Mutating a nanobody against a DUF2844 domain-containing protein

The target was a DUF2844 domain-containing protein from an Acidobacteriota bacterium.

Target sequence: MIQRFQLGLLLLAAMIASAPRASAALGQPVRSVEGDRIMMQGELKIIPGEGFTVHQIATRAGITVKEYVSADGVVFGVSWHGSVFPDLSHLLGSYFAEFQRAAAAQATYRRRHIMVHTQKLVVETGGHMRDLRGRAYLPALLPAGASAAIVE

Starting nanobody, numbered sequentially along the chain: QVQLQESGGGLVQAGDSLRLSCAASGRTSSIYAMGWFRQAPGKEREFVAASDGGTYYADSVKGRFTISRNNAKNTVYLQMNSLKPEDTAVYYCVAEVATLDSSGNIIRITEYWGQGTQVTVSS

Computed backbone of the complex, before any changes:
């Protein structure tokens, strides 16, 4: 009796503690963008698009991150460009593990140019030293009538 | 933790060839990529070439420059053919040390820069 209540309470507490409020996450509500801005110590600019908005975070570390938000208020895509490598664990959120598994099947010495395409997730990385770029998006969440090309 | 030493710079005439070398020392087993940047007087540092398993070149040097790498010697080379006055710059070697997660994905890159070697191409 007491053992089960303690396990249940610990699991709930662990789930709450392991679900960070500020984590930028593909597939998460638009309110997560402010958490990303704070974590990246960046300046946020909101740019309107056709059926979506672009939440651009320009960081002092020399990377620009764009978070693409649907009319329903969900982050369906992210893109980045800059002189430093972004923290993909934060940008991809809950999809990071799926990216890790798919990317691990590729040759390790070519990891700068990765193309991951799973049922739910597309991630493309590229560029070169000090001019790094990439994007990720959830095809199922793209705005109606939009192509993936809008995530740039 | 990683030190880079460039060599092979100098004064040459337009049309000449030159080969730059960059030897890495220190904790070299974790070097993921090596490459070259250059900076002309009064200009921003610009990418020239990189090797990370594939090879990549700036448009301005494609077909004239060749990057190669000897991993056993932790050395990268830049063969520069058909040199032009506009190639005049300080050439910097760069090494990227990647921190990998347990699945082999890059989670962090640390960059190390050499001191630079002058290349001057006279007409």
């Amino acid at each position: 009796m007491i053992q089960r209540f303690q396990l249940g309470l610990l699991l709930l507490a662990a789930m709450i503690a392991s679900a960070p409020r500020a984590s930028a996450a593909l597939g998460q509500p638009v309110r997560s963008v402010e958490g990303d801005r704070i974590m990246m110590q960046g300046e946020l600019k909101i740019i309107p698009g056709e059926g979506f908005t672009v939440h651009q975070i320009a960081t002092r570390a020399g990377i620009t991150v764009k978070e693409y938000v649907s009319a329903d208020g969900v982050v369906f895509g992210v893109s980045w460009h800059g002189s430093v490598f972004p923290d993909l664990s934060h940008l991809l959120g809950s999809y990071f593990a799926e990216f890790q598994r798919a990317a691990a099947a590729q040759a390790t010495y070519r990891r700068r140019h990765i193309m991951v395409h799973t049922q739910k997730l597309v991630v493309e990385t590229g560029g070169h030293m000090r001019d790094l770029r990439g994007r990720a998006y959830l095809p199922a969440l793209l705005p109606a009538g939009a192509s993936a090309a809008i995530v740039e | 933790q990683v030190q880079l030493q460039e060599s092979g710079g100098g004064l040459v005439q337009a049309g000449d060839s030159l080969r730059l070398s960059c030897a890495a020392s220190g904790r070299t087993s974790s070097i993921y990529a090596m490459g070259w940047f250059r900076q002309a007087p009064g200009k921003e540092r610009e990418f020239v070439a990189a090797s990370d398993g594939g090879t990549y070149y700036a448009d301005s040097v494609k077909g004239r420059f060749t990057i190669s790498r000897n991993n056993a010697k932790n050395t990268v080379y830049l063969q520069m053919n058909s040199l032009k006055p506009e190639d005049t710059a300080v050439y910097y070697c760069v090494a990227e040390v990647a921190t990998l997660d347990s699945s082999g994905n890059i989670i962090r890159i640390t960059e190390y820069w050499g001191q630079g070697t002058q290349v001057t191409v006279s007409s």

The structures and binding effects described here were computed, not measured, so treat them as plausible estimates.

1. D52Q, in the nanobody's CDR2, underperformed the starting design in silico. The mutation replaced a short acidic side chain with a longer, neutral amide. Neither version settled into a reliable position on the target, so there were no trustworthy contacts to explain the difference.

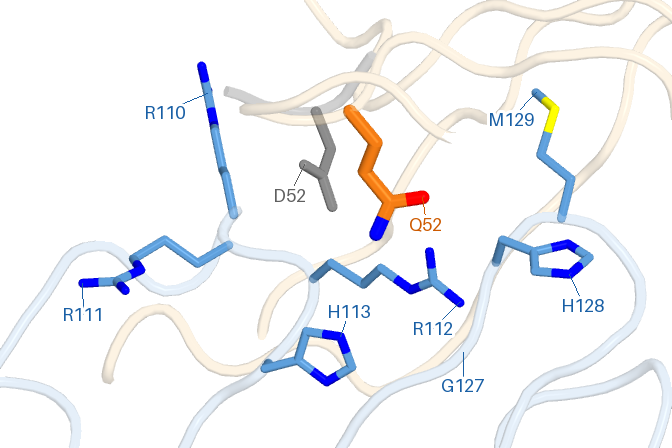
D52Q near target residues R110 to H113 and G127 to M129, with the old side chain in gray, the new one in orange and the target in blue. Dashes in these pictures mark polar contacts in a single prediction; the text goes by what most predictions agree on, which may be fewer bonds.

2. G53F, also in CDR2, ranked lower than the start. Phenylalanine added a bulky ring and restricted the backbone where glycine had left it flexible. The binding mode was uncertain before and after, so neither change could be identified as the cause.

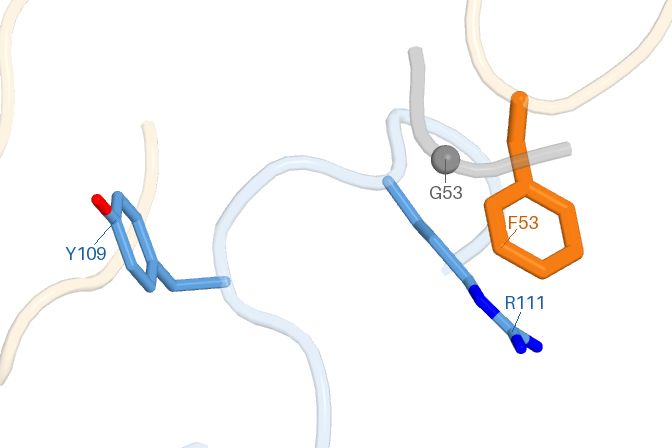
G53F with target residues Y109 and R111.

3. For A50Y, in the same loop, the predicted effect was negative. A methyl group became a large aromatic side chain, but the nanobody's placement remained too doubtful to interpret. The starting sequence was still the best design so far.

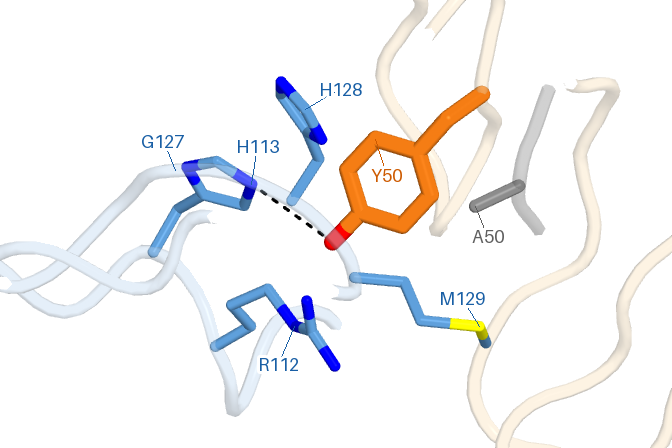
A50Y with target residues R112, H113, G127, H128 and M129.

4. L100D, in CDR3, was predicted to strengthen binding over the start. With leucine there had been no dependable docking arrangement; with aspartate one emerged, and D100 formed a salt bridge with target R111. That arginine sat in a strongly basic loop, between R110 and R112, so a carboxylate plausibly helped fix the nanobody in place. L100D was carried forward.

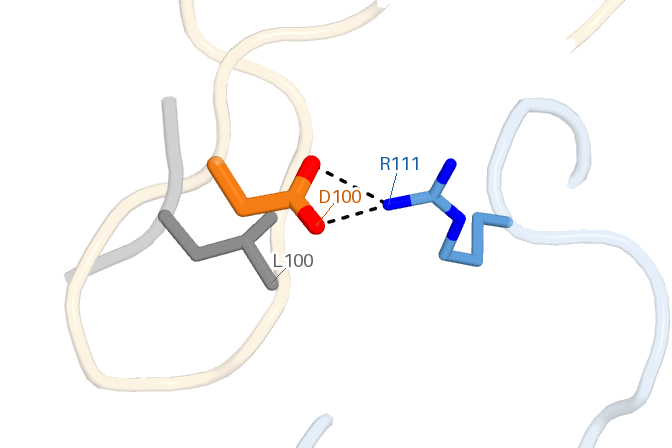
L100D with target residue R111.

5. N105Q, in CDR3, outperformed the L100D design in silico. The asparagine had only grazed target F99 and Q100, and the glutamine, one methylene longer, made similarly faint contact with target F99, A103 and A104. Meanwhile, nanobody D52 lost a salt bridge with target R112. These contacts did not account for the gain, but the mutation was kept.

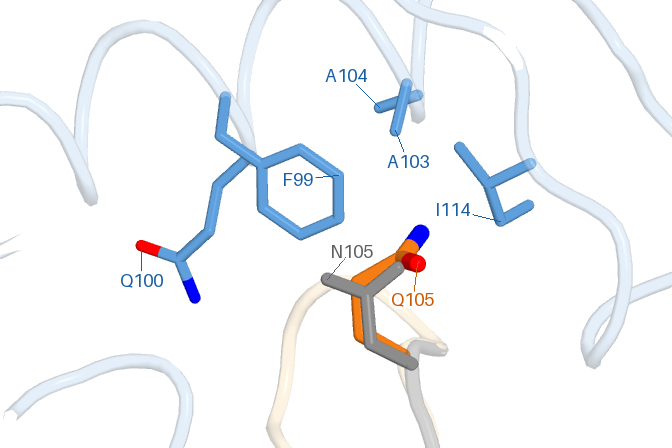
N105Q with target residues F99, Q100, A103, A104 and I114.

6. M34I, in CDR1, ranked below the best design so far. Methionine and isoleucine both just brushed target M129, so the interface offered no explanation. This position usually points into a nanobody's core, where a stiffer, branched side chain may have fitted less comfortably.

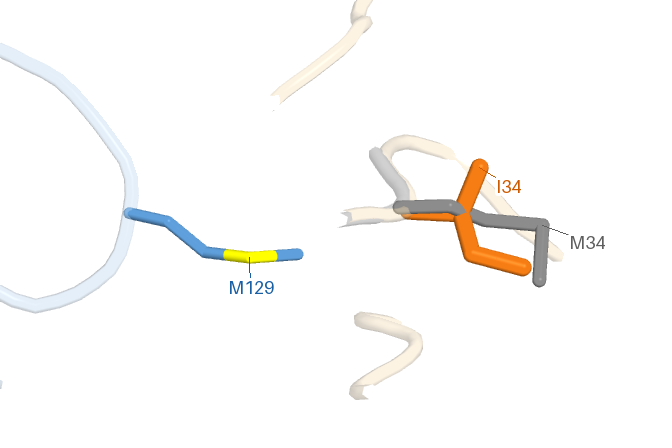
M34I with target residue M129.

7. E96D and S103A, made together in CDR3, were predicted to weaken binding sharply. Nanobody E96 had formed a salt bridge with target R112 and rested against target M129, while S103 had lightly touched target Q100. With both mutations, the nanobody could no longer be placed reliably. Aspartate kept the charge but may have been too short to serve both of E96's partners. The loss of the serine hydroxyl was not tested separately, however, so the blame could not be assigned. Both were discarded.

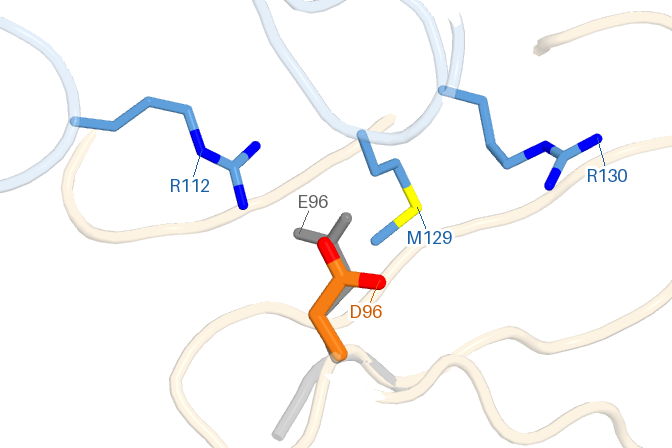
E96D, with the variant laid onto the earlier design's pose, beside target residues R112, M129 and R130.

8. Y32D in CDR1, combined with Y56E in CDR2, ranked far higher than the best design so far. Y32 had lain against target R112 and hydrogen-bonded to its backbone, whereas D32 formed salt bridges with target R111 and R112. Y56 had hydrogen-bonded to target R110 and H113 and leaned on H113 and H128. E56 preserved the histidine contacts and turned the R110 interaction into a salt bridge.

Elsewhere, nanobody D52 came to rest against target R112, and nanobody S103 met target F96 while its backbone hydrogen-bonded to target Q100. Acids seemed to suit the run of arginines better than tyrosines did, though this design alone could not divide the credit. Both mutations were carried forward.

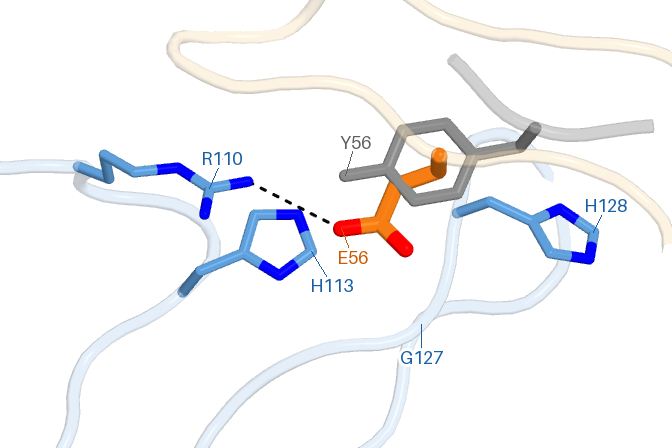
Y56E with target residues R110, H113, G127 and H128.

9. D32N had a strongly negative predicted effect relative to that design. Asparagine was nearly the same size as aspartate but uncharged, and the salt bridges with target R111 and R112 dwindled to marginal contact. Nanobody E56 also slipped off target H128. A salt bridge from nanobody D52 to target R112 returned without making up the loss. The charge at position 32 therefore appeared important, and D32 stayed.

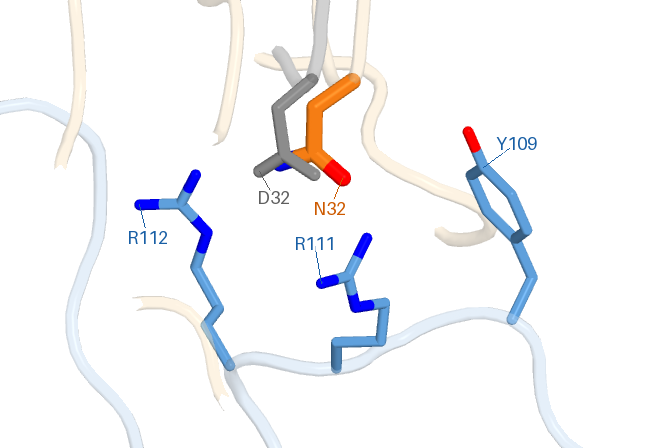
D32N with target residues Y109, R111 and R112.

10. E56Q ranked about level with the best design so far. Glutamine gave up the salt bridge with target R110 but kept the hydrogen bond to H113 and the close fit against H113 and H128. Hydrogen bonds from the nanobody's S103 backbone to target Q100 and from Q105 to target D87 also disappeared. Charge seemed dispensable at 56, perhaps because the histidine contacts mattered more, which hinted that Y32D had supplied much of the gain in design 8. E56 was retained.

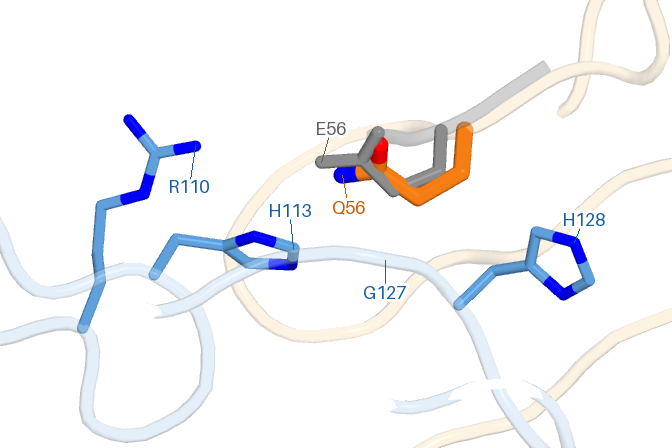
E56Q with target residues R110, H113, G127 and H128.

11. G35S, in CDR1, outperformed the best design so far in silico. Glycine had skimmed target M129, and serine made no consistent target contact at all. The surroundings shifted, though: nanobody I109, E111 and W113 closed around M129, while A50 left it, F37 left target R130 and D52 stopped resting on target R112. The benefit was probably indirect, with the small added side chain favoring a better seat for the target methionine. G35S was carried forward.

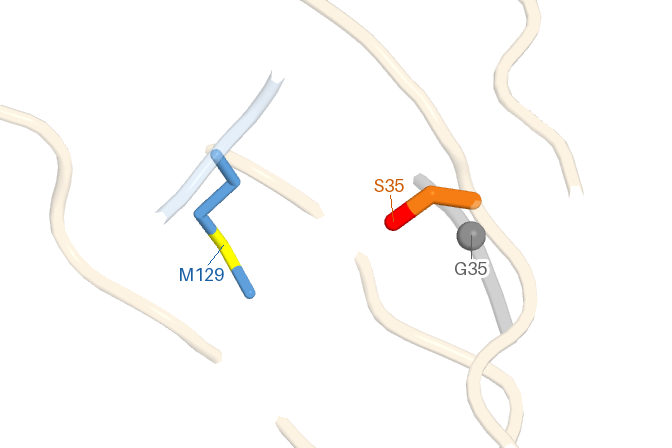
G35S with target residue M129.

12. D100V with I107V, both in CDR3, was predicted to weaken binding compared with the G35S design. V100 still lay against target R111 but could not form the aspartate's salt bridge. Position 107 had only glancing contact with target F85 either way, and nanobody Q105 lost its hydrogen bond to target D87. The missing charge was the likelier cause, consistent with design 4, although I107V could have contributed. Neither was kept.

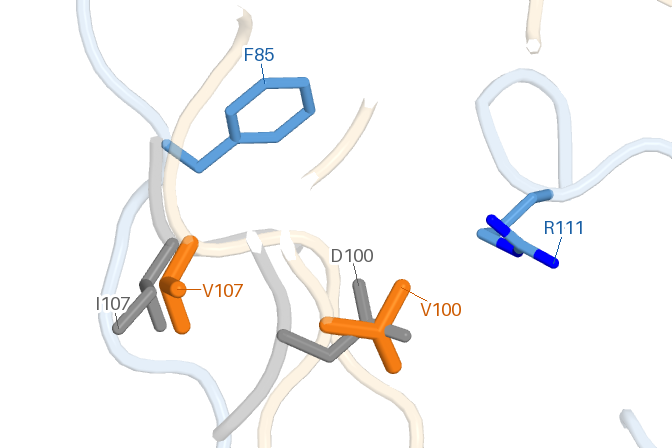
D100V and I107V with target residues F85 and R111.

13. Q105T with I106L, again in CDR3, underperformed by a wide margin in silico. In the best design so far, Q105 had hydrogen-bonded to target D87 and the L88 backbone while nestling against target L88 and F96. The shorter, branched threonine managed only a faint touch on L88. At 106, leucine kept isoleucine's contact with target F85 but traded R111 for R112. The larger visible loss was at 105, though the paired mutations left each one's share uncertain.

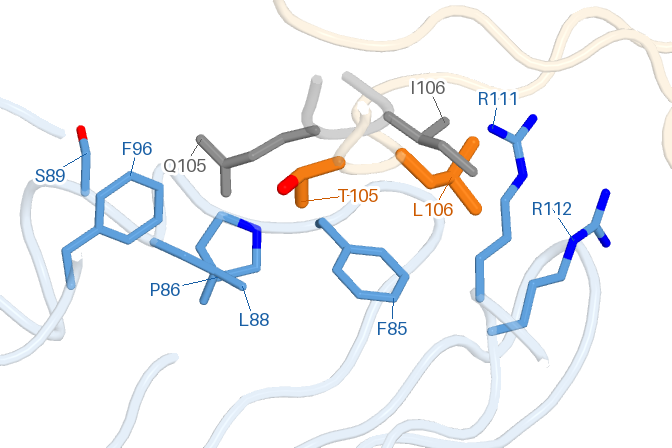
Q105T and I106L with target residues F85, P86, L88, S89, F96, R111 and R112.

14. Reverting Q105N on its own ranked lower than the best design so far. Asparagine retained contact with target F96 but lost the hydrogen bonds to D87 and the L88 backbone, along with the fit against L88. Nanobody E96 gained contact with target R112, and the G104 backbone hydrogen-bonded to target R111, without compensating. Since the amide group was unchanged, glutamine's extra reach was probably what mattered, and Q105 stayed.

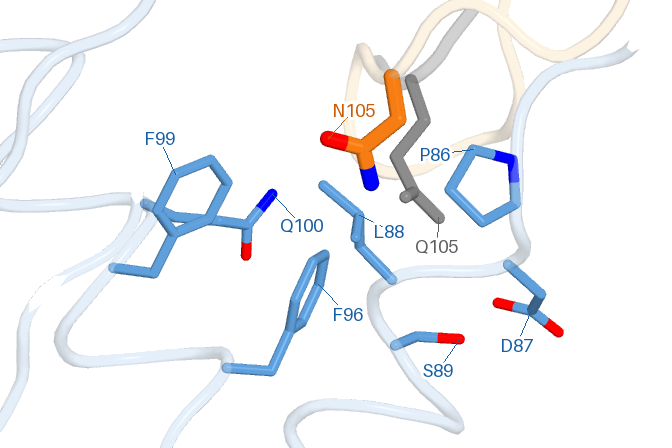
Q105N with target residues P86, D87, L88, S89, F96, F99 and Q100.

15. For D32N, this time made with S35 present, the predicted effect was strongly negative. The salt bridges with target R111 and R112 again faded to slight contact. Nanobody E96 and W113 came away from target M129, and Q105 lost its hydrogen bond to target D87. Gains between nanobody F37 and target R130, D52 and target R112, and the G104 backbone and target R111 did not rescue it. Seeing this in both backgrounds supported a need for negative charge at 32.

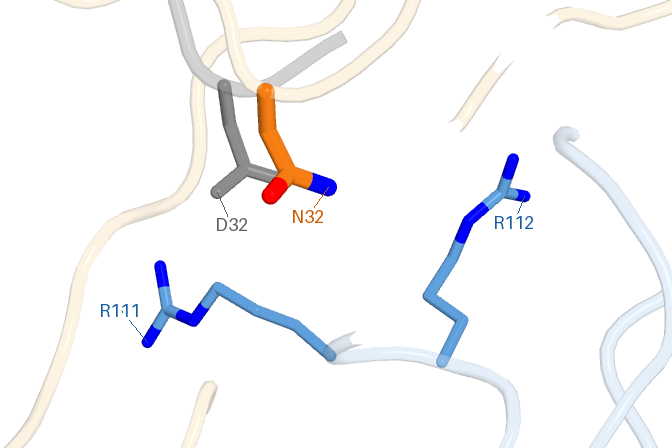
D32N with target residues R111 and R112.

The best design overall was design 11, carrying Y32D, G35S, Y56E, L100D and N105Q. It ranked far above the start and had a confidently predicted interface.

Final sequence: QVQLQESGGGLVQAGDSLRLSCAASGRTSSIDAMSWFRQAPGKEREFVAASDGGTEYADSVKGRFTISRNNAKNTVYLQMNSLKPEDTAVYYCVAEVATDDSSGQIIRITEYWGQGTQVTVSS

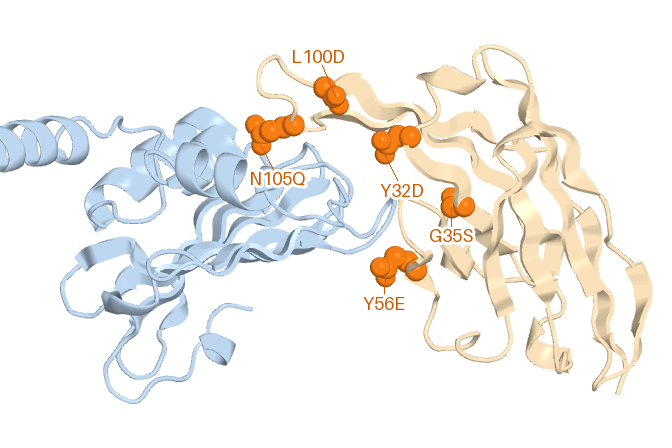
The final complex, with the target in pale blue, the nanobody in pale orange and the side chains that differ from the start as orange spheres.

Above all, the predictions favored acidic side chains facing the target's arginines. The best-supported were nanobody D32, pairing with target R111 and R112, and D100, pairing with R111. In the final model, nanobody E96 also paired with target R112, D52 and E56 with R110, and E111 with R130. Charge was not needed everywhere: position 56, beside target H113, did about as well with glutamine.

The favored design also enclosed the target's hydrophobic side chains. Nanobody F37, V94, E96, I109, E111 and W113 surrounded target M129, apparently helped by serine at 35. Nanobody I106 and I109 covered target F85, and F47 lay against target H128. Position 105 preferred glutamine, long enough to hydrogen-bond to target D87 and the L88 backbone while contacting L88 and F96.

The predictions argued against neutralizing D32, shortening Q105 or putting isoleucine at 34 and, less directly, against removing the charge at 100 or shortening E96. Aromatics at 50 and 53 and glutamine at 52 were disfavored too, though only tried while the binding mode was uncertain. Any further acids would need careful placement, since nanobody D101 already sat close to the like-charged target D87 in the final model.